# Mutations in a minibinder against a bacterial methylmalonyl-CoA epimerase

The starting design was a 63-residue minibinder with three helices, modelled against a bacterial methylmalonyl-CoA epimerase.

Starting design: SNMTEEEKEQFVEDLLKMMMEEEPEFFEDENGEISEEEIEFFRRALREAKSKEEAHLIVAQVF

Target: MIRKIDHIGIAVADAAAALKVFRDALGLELVGTEPVPSQKLVSYHLRVGESNLELLVPSDPESVIARFLEKRGPGIHHIALAVEDIAAEVERMKAAGLQPLAEKPSLGAGGKQVLFFHPQTTGGVLLELCQGSDGAEDGRSGPPA

Co-folded model of the target and the binder:
């Protein structure tokens, strides 16, 4: 079952300019800044209810996200949906003709499982499914380990 | 995962082929012709991935 929008990834070239809009003008709270060296980007996390906006900013001109910005400009990059059972949702979506990018979910930060789908099978929107105990921590965190 | 060098190379080439089929514009020059320079850029990016999981995340960045 899809529980909520976990986050919306937004590709932008300039963090300061984007924060002027999203944090300063819109009043959203910056709750985290996460360098992602493997992808040569920095992710800025802005809280909106139970969801985040994630600003994806290249940290290196050789970043693949910088190529995305060059070809498509800044804008919404992907939507991530939090699910309770990623294996079950993937099977349901495959039965409906949606095509995952990989055969199995990837292991992401915080132990989350993530899987993207081909946008050509989802109406042109890059969709991500995510599942994990850390995804529940935003509003349902358990005791510390 | 632990792959041999040969398995890594085949995996990278399989992903690269998929990217070129799905998002050809990232592999073309301003004239719409195949750009070897862009192909090598993405091949290097995929080779730098430390796992299949990282490689798939790199692919997602251009979709």
């Amino acid at each position: 079952m899809i529980r909520k929008i976990d986050h919306i990834g937004i590709a932008v070239a300039d963090a300061a300019a984007a924060l002027k809009v999203f944090r300063d003008a819109l009043g959203l709270e910056l709750v985290g800044t996460e360098p992602v060296p493997s992808q040569k980007l920095v992710s800025y996390h802005l809280r909106v209810g139970e969801s985040n906006l994630e600003l994806l900013v290249p940290s290196d001109p050789e970043s693949v996200i910088a190529r995305f910005l060059e070809k498509r400009g800044p804008g919404i990059h992907h939507i991530a949906l939090a699910v309770e059972d990623i294996a079950a949702e993937v099977e349901r979506m495959k039965a409906a003709g949606l095509q995952p990018l990989a055969e199995k979910p990837s292991l992401g930060a915080g132990g989350k499982q993530v899987l993207f789908f081909h946008p050509q099978t989802t109406g042109g929107v890059l969709l991500e499914l995510c599942q994990g105990s850390d995804g529940a921590e935003d509003g349902r965190s358990g005791p510390p380990a | 995962s632990n792959m041999t060098e040969e398995e890594k190379e085949q995996f990278v080439e399989d992903l690269l082929k998929m990217m070129m089929e799905e998002e050809p514009e990232f592999f073309e020059d301003e004239n719409g012709e195949i750009s070897e320079e862009e192909i090598e850029f993405f091949r290097r990016a995929l080779r730098e991935a430390k796992s299949k999981e990282e490689a798939h995340l790199i692919v997602a960045q251009v979709f």

Binder helix 3 lay against target Gln39, Val64, His77 and Phe116. Helix 2 and the loop before it met the target helix bearing Val64, Arg67, Lys71 and Arg72, while the binder's terminal Phe63 rested near target His118 and Pro119.

Every structure and binding effect described here was predicted by computation, and none was measured. Each mutant was compared with the parent sequence, meaning the best design up to that point. Mutated positions always belong to the binder.

## Ile58→Thr

Ile58, in helix 3, packed against target Val64. Replacing it with threonine left predicted affinity about the same, and the parent sequence was kept. Thr58 still touched Val64 and added hydrogen bonds to target Gln39. Threonine shares isoleucine's branch next to the backbone, and its polar contacts may have offset the smaller hydrophobic surface.

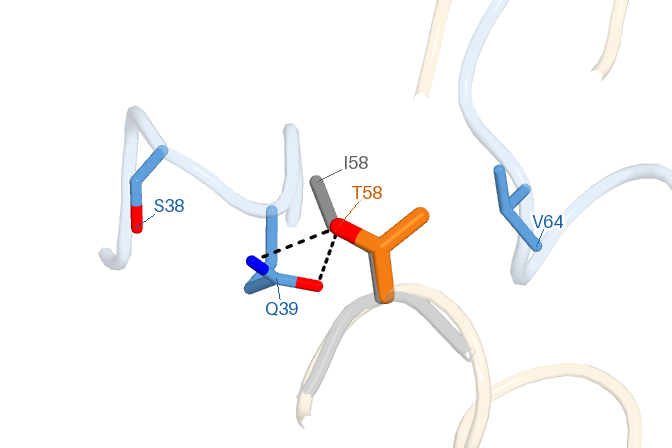
Ile58→Thr beside target Ser38, Gln39 and Val64, with the old side chain gray, the new one orange and target residues blue. In every panel, a dashed line is a polar contact in that particular model; some don't hold up in repeat predictions, and the text doesn't count them.

## Phe42→Tyr

Phe42, in helix 2, lay on target Val64 and Arg67. The calculation was essentially indifferent to tyrosine here, so the mutation was not adopted. The ring kept both partners, and the added hydroxyl formed no hydrogen bond with the target.

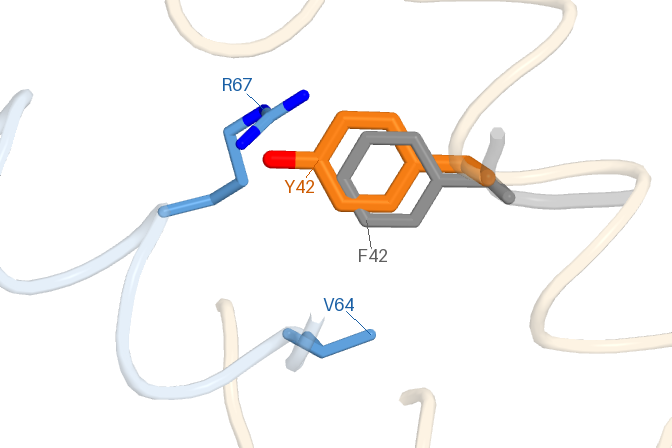
Phe42→Tyr with target Val64 and Arg67.

## Glu22→Lys, Glu23→Asp and Glu54→Lys

Glu22 in helix 1 hydrogen-bonded to target Gln120, Glu23 in the following loop formed a salt bridge with target Arg72, and Glu54 in helix 3 touched target Ser38. The triple mutant was far inferior by the score and gave no reliable bound structure. The effects of two charge reversals and one shortened side chain could not be separated.

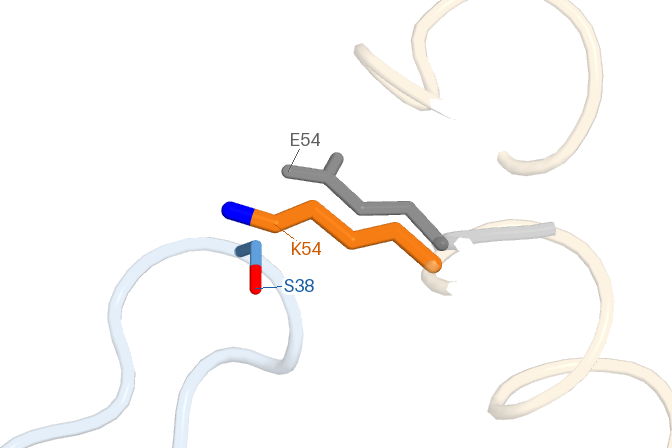
Glu54→Lys near target Ser38, with the mutant overlaid on the parent's pose.

## Glu23→Asn

Here only Glu23, the partner of target Arg72, was changed. Predicted affinity was much lower, and the mutant could not be placed on the target with confidence. Asparagine is both shorter and uncharged. The loss of length may have mattered, as aspartate had also shortened this side chain, but the cause remained uncertain.

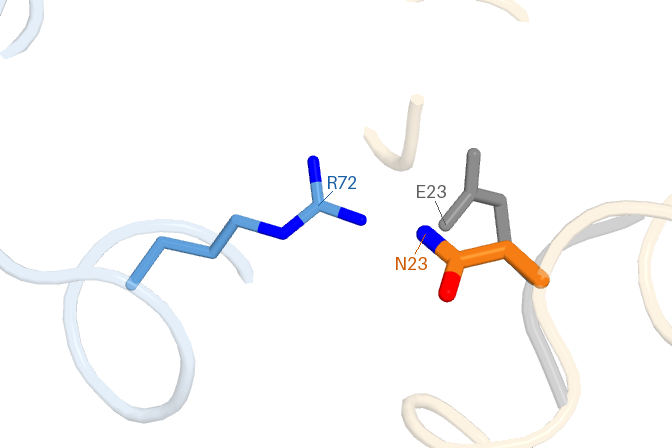
Glu23→Asn superimposed on the parent's pose, next to target Arg72.

## Leu57→Lys

Leu57, in helix 3, packed against target Phe116. Lysine at this position was computed to be unfavorable. It touched target Gln39 and hydrogen-bonded to the backbone of target Leu107, but no longer met Phe116. The polar contact apparently did not repay the loss of hydrophobic packing.

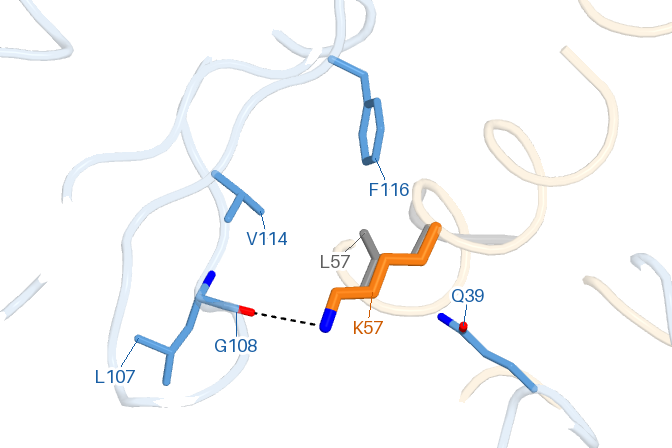
Leu57→Lys among target Gln39, Leu107, Gly108, Val114 and Phe116.

## Phe41→Tyr, Ala60→Thr and Gln61→Ser

Phe41 in helix 2 covered target Glu62, Val64 and Arg67. In helix 3, Ala60 contacted target His77 and Phe116, while Gln61 touched target Val64 and hydrogen-bonded to target Gln39, Ile65 and His77. The calculation disfavored the combination.

Tyr41 bonded to the backbone of target Glu62 but left Val64, and Thr60 additionally reached target Leu126. Ser61 retained only the Val64 contact, and binder Phe42 lost its packing. The smaller side chain at 61 was a plausible cause, although it was not tested alone.

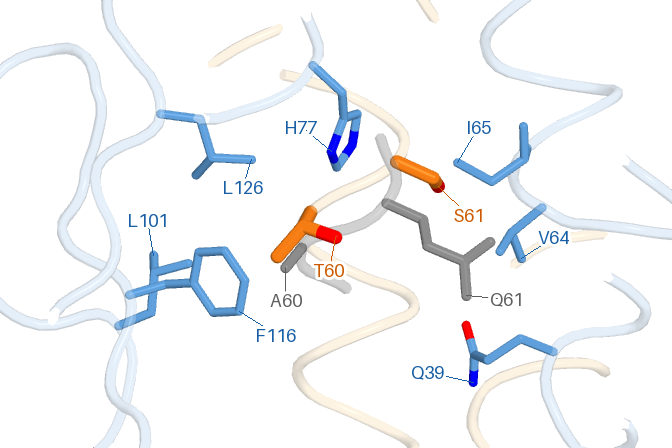
Gln61→Ser and Ala60→Thr with target Gln39, Val64, Ile65, His77, Leu101, Phe116 and Leu126.

## Phe41→Lys

The ring of Phe41, which lay across target Glu62, Val64 and Arg67, was exchanged for lysine. This mutant was strongly disfavored by the calculation, and its position on the target was uncertain. A narrow, flexible side chain may have been a poor substitute for a flat group on this helix surface.

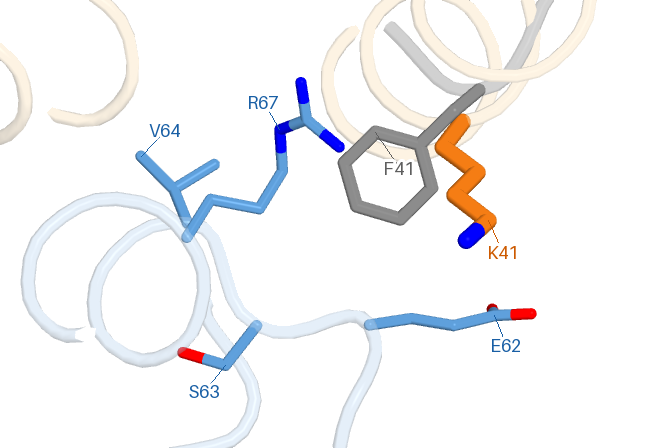
Phe41→Lys with target Glu62, Ser63, Val64 and Arg67.

## Glu48→Lys

Glu48, in helix 2, formed a salt bridge with target Lys40. Reversing its charge gave a far lower predicted affinity and no dependable model of the complex. In the parent's arrangement two lysines would have faced each other, so repulsion was a likely contributor.

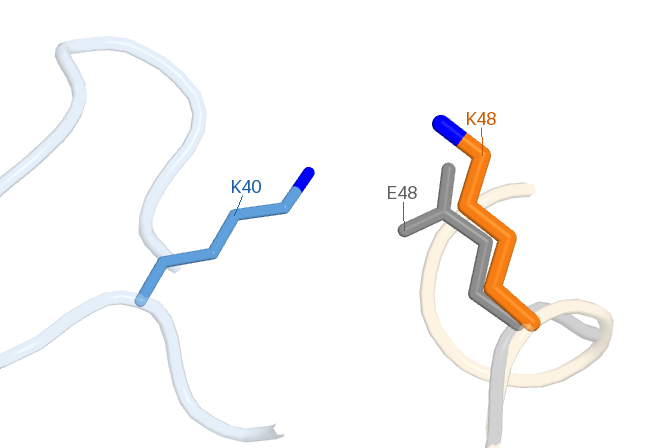
Glu48→Lys near target Lys40, shown in the parent's pose.

## Ile58→Leu

Ile58, which rested on target Val64, was replaced by its isomer. By the score, the leucine mutant was inferior, and its binding arrangement was unresolved. Since threonine had been tolerated, branching next to the backbone may have mattered more here than hydrophobicity.

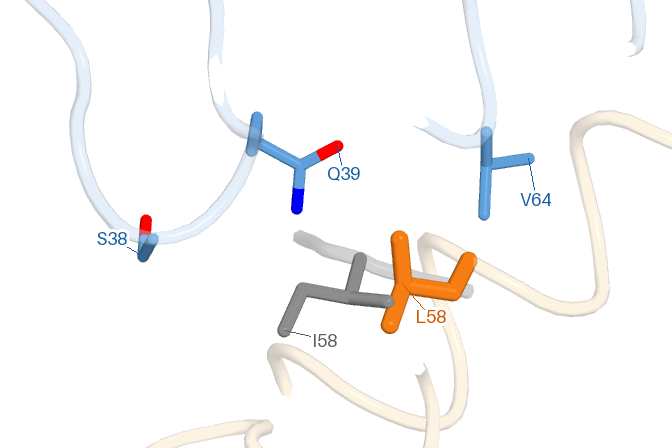
Ile58→Leu beside target Ser38, Gln39 and Val64.

## Phe41→Arg

Arginine was substituted for Phe41, whose partners were target Glu62, Val64 and Arg67. Predicted affinity was higher, and this mutant became the parent sequence.

Arg41 hydrogen-bonded to the backbone of target Pro61 and Ser63 and formed a salt bridge with target Glu70. It also packed on target Arg67 despite their like charges. The backbones of binder Phe26 and Glu28 gained hydrogen bonds to Arg67 as well. Given the lysine result, positive charge alone was not the explanation. Arginine's flat guanidinium group can both stack and donate several hydrogen bonds, which probably suited this surface.

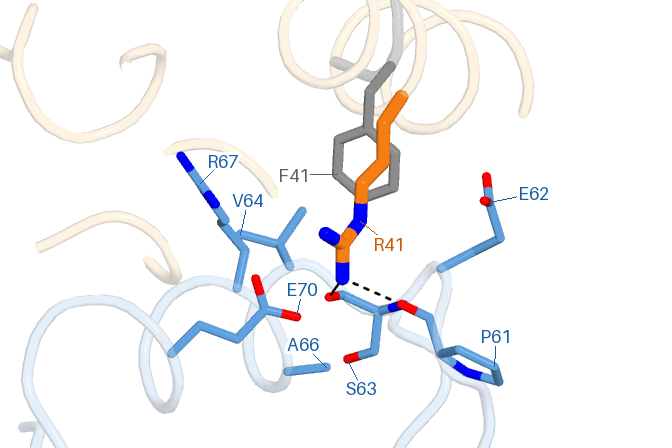
Phe41→Arg with target Pro61, Glu62, Ser63, Val64, Ala66, Arg67 and Glu70.

## Glu25→His, Arg41→Tyr and Leu57→Phe

The backbone of loop residue Glu25 bonded to target Lys71, Arg41 made the contacts just described, and Leu57 touched target Ser106 and Phe116. Together, the three mutations were computed to be highly unfavorable, with no credible pose. Removing arginine's hydrogen bonds may have contributed, but no single mutation could be blamed.

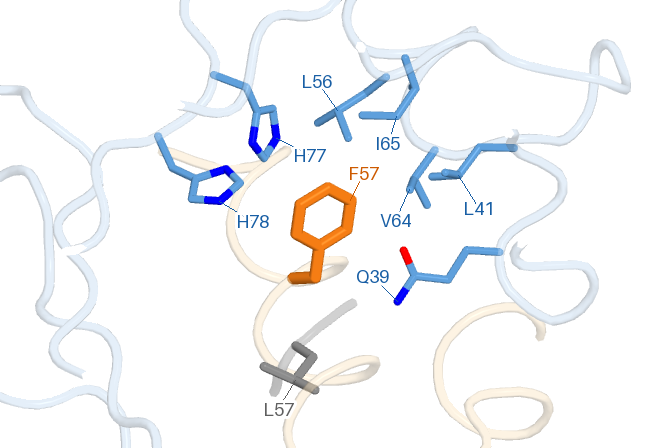
Leu57→Phe with target Gln39, Leu41, Leu56, Val64, Ile65, His77 and His78.

## Leu57→Phe

Leu57, against target Ser106 and Phe116, was next mutated alone. The result was inferior by the score, and leucine was retained. Phe57 kept both contacts and added target Val114. However, binder Glu53 lost contacts with target Lys104 and Ser106, and binder Arg41 lost its salt bridge. With these neighboring residues, the larger ring may have shifted the binder slightly.

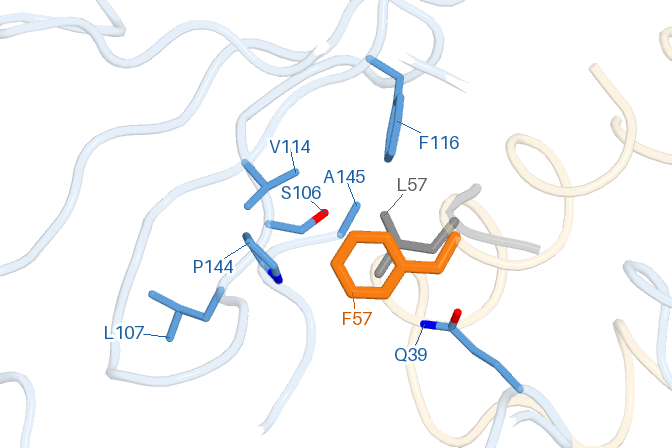
Leu57→Phe with target Gln39, Ser106, Leu107, Val114, Phe116, Pro144 and Ala145.

## Phe26→Tyr, Arg44→Glu and Ala60→Pro

Phe26 in the loop contacted target Arg67, Arg44 in helix 2 paired with target Glu62, and Ala60 touched target Phe116. Predicted affinity was far lower for this mutant, which had no well-defined placement. Glu44 would have faced another acid, and proline tends to disrupt a helix, but the individual costs were unknown.

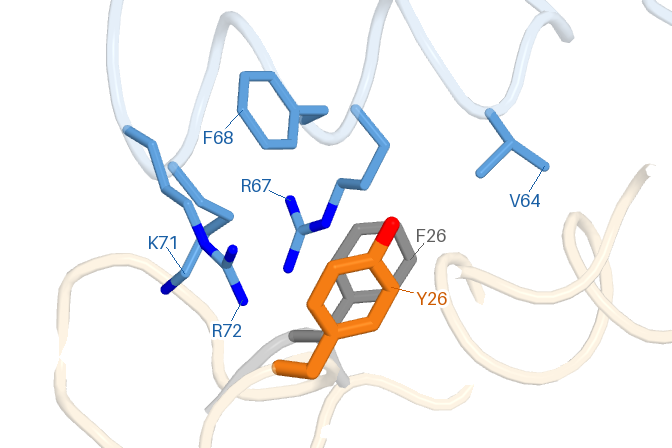
Phe26→Tyr overlaid on the parent's pose, with target Val64, Arg67, Phe68, Lys71 and Arg72.

## His56→Gln, Leu57→Phe and Gln61→Trp

All three positions lay in helix 3. His56 contacted target Leu101 and Ala102, Leu57 touched target Ser106 and Phe116, and Gln61 sat among target Gln39, Val64, Ile65 and His77. The calculation favored this mutant, and all three mutations entered the parent sequence.

Trp61 kept a hydrogen bond to target Gln39 and packed against target Ala11, Leu56, Val64, Ile65, Phe68 and His77. Gln56 hydrogen-bonded to target Ser106 and to the strand backbone at target Val114 and Phe116, while Phe57 lay on those last two residues. Binder Arg41 lost its salt bridge to target Glu70.

Filling a largely hydrophobic pocket and pairing with exposed backbone were both plausible gains. Because Phe57 alone had been unfavorable, the benefit presumably came from the other mutations or from the combination.

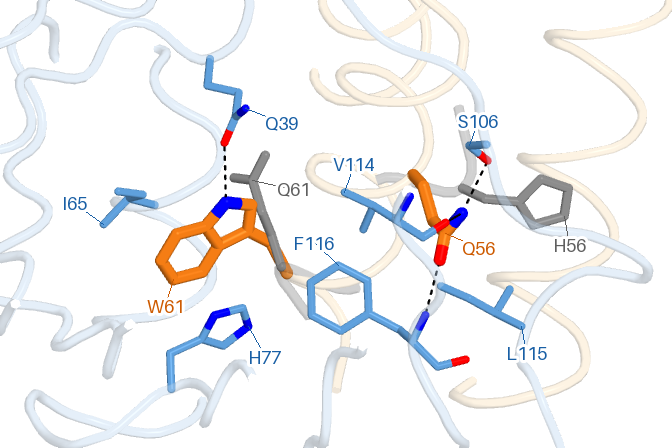
Gln61→Trp and His56→Gln with target Gln39, Ile65, His77, Ser106, Val114, Leu115 and Phe116.

## Ala45→Glu, Glu53→Gly and Trp61→Gln

Ala45 in helix 2 only grazed target Val64. Glu53 in helix 3 lay along target Ser106, Gly108 and Val114 and paired with target Lys112, while Trp61 occupied its pocket. The mutant was markedly inferior by the score and yielded no trustworthy complex. Loss of the tryptophan's packing, a charge beside Val64 and a helix-weakening glycine could each have contributed.

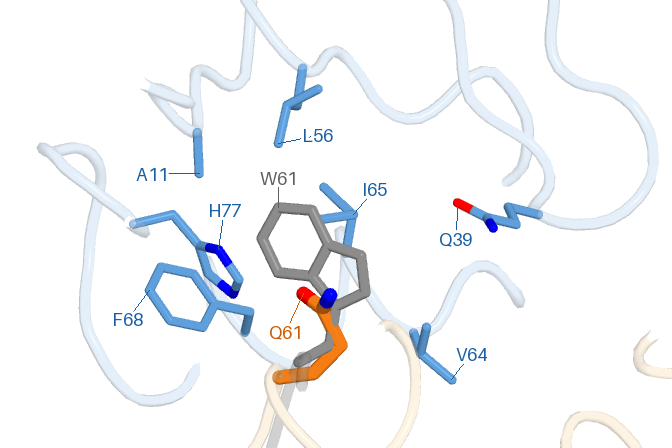
Trp61→Gln with target Ala11, Gln39, Leu56, Val64, Ile65, Phe68 and His77.

## Glu23→Arg

Glu23 still formed its salt bridge with target Arg72 when it was changed to arginine. The mutation was computed to be favorable and was carried forward.

Arg23 sat near the like-charged Arg72, and the backbones of binder Val62 and Phe63 lost their hydrogen bonds to that residue. Binder Glu25 now packed on target Lys71, and its backbone bond moved to target Arg67. These contacts did not readily explain the gain. The salt bridge at 23 was evidently dispensable in this parent, and side-chain length may have mattered more than charge.

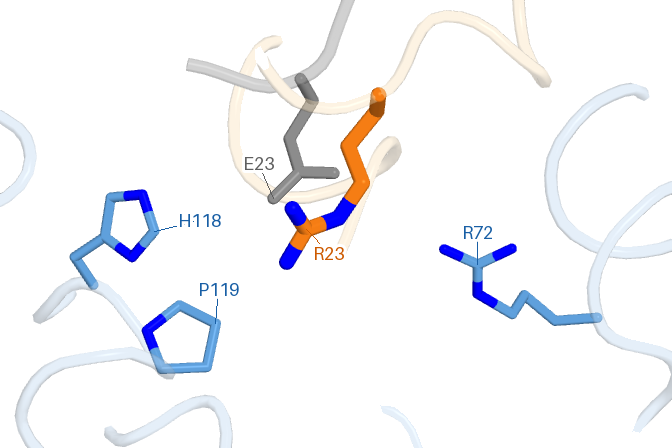
Glu23→Arg with target Arg72, His118 and Pro119.

## Phe26→Tyr

Phe26 packed among target Arg67, Phe68, Lys71 and Arg72, with its backbone bonded to Arg67. Adding a hydroxyl made predicted affinity much lower. Tyr26 kept most of these contacts but left Arg72. Binder Glu25 also lost a salt bridge to Arg72, and binder Arg41 ceased to pack on Arg67. The site may have had little room for a polar tip, though the contacts only partly accounted for so large a loss.

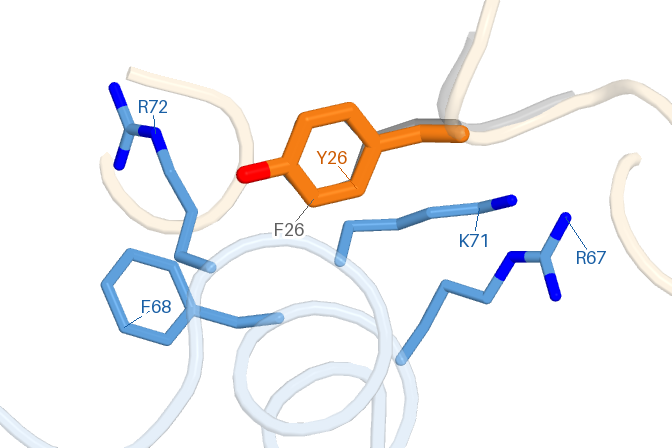
Phe26→Tyr among target Arg67, Phe68, Lys71 and Arg72.

## Phe26→Gln

The same ring, set among target Arg67, Phe68, Lys71 and Arg72, was replaced with glutamine. This mutant was disfavored by the calculation, though less severely than the tyrosine mutant. Gln26 kept the backbone bond but packed only on Lys71, and the salt bridge from binder Glu25 was again lost. Both results suggested a preference for a nonpolar ring.

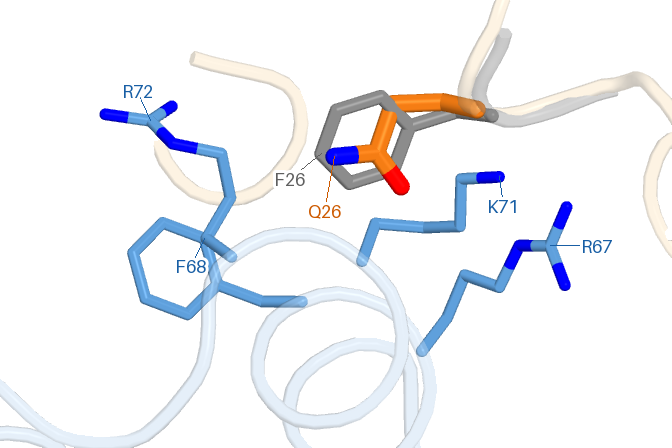
Phe26→Gln among target Arg67, Phe68, Lys71 and Arg72.

## The best design and what the predictions favor

The best design carried Glu23→Arg, Phe41→Arg, His56→Gln, Leu57→Phe and Gln61→Trp. Its predicted affinity was far higher than that of the starting design, and its interface was modelled with confidence.

Final design: SNMTEEEKEQFVEDLLKMMMEERPEFFEDENGEISEEEIERFRRALREAKSKEEAQFIVAWVF

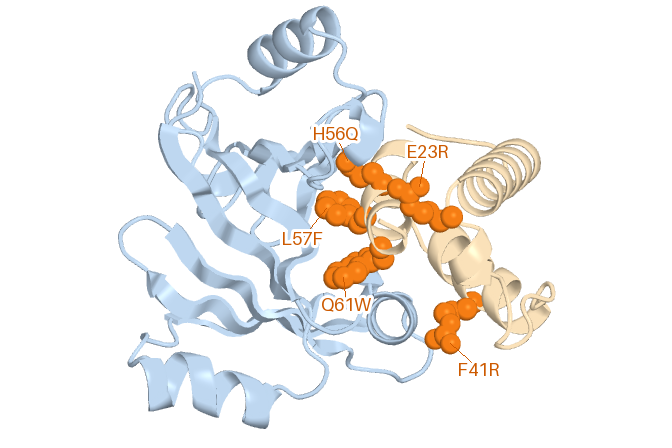
The final complex, with the target pale blue, the binder pale orange and the side chains that differ from the start as orange spheres.

On binder helix 3, the predictions favored a large aromatic side chain at 61, in the pocket around target Ile65, Phe68 and His77. With it came glutamine at 56, bonded to the target strand, and a hydrophobic residue at 57, over target Phe116. These were favored as a set, and phenylalanine at 57 was not beneficial alone. Position 58, beside target Val64, accepted isoleucine or threonine, both branched next to the backbone.

Along the target helix from Val64 to Arg72, the predictions favored phenylalanine at binder position 26, arginine at 41 and either phenylalanine or tyrosine at 42. Position 23 did best with a long side chain, arginine above all, for reasons that remained unclear.

The calculations argued against lysine at 41, 48 or 57, leucine at 58, asparagine at 23, and tyrosine or glutamine at 26. Overall, side-chain shape and hydrogen bonds to the target backbone appeared to be better guides to predicted affinity than charge pairing alone.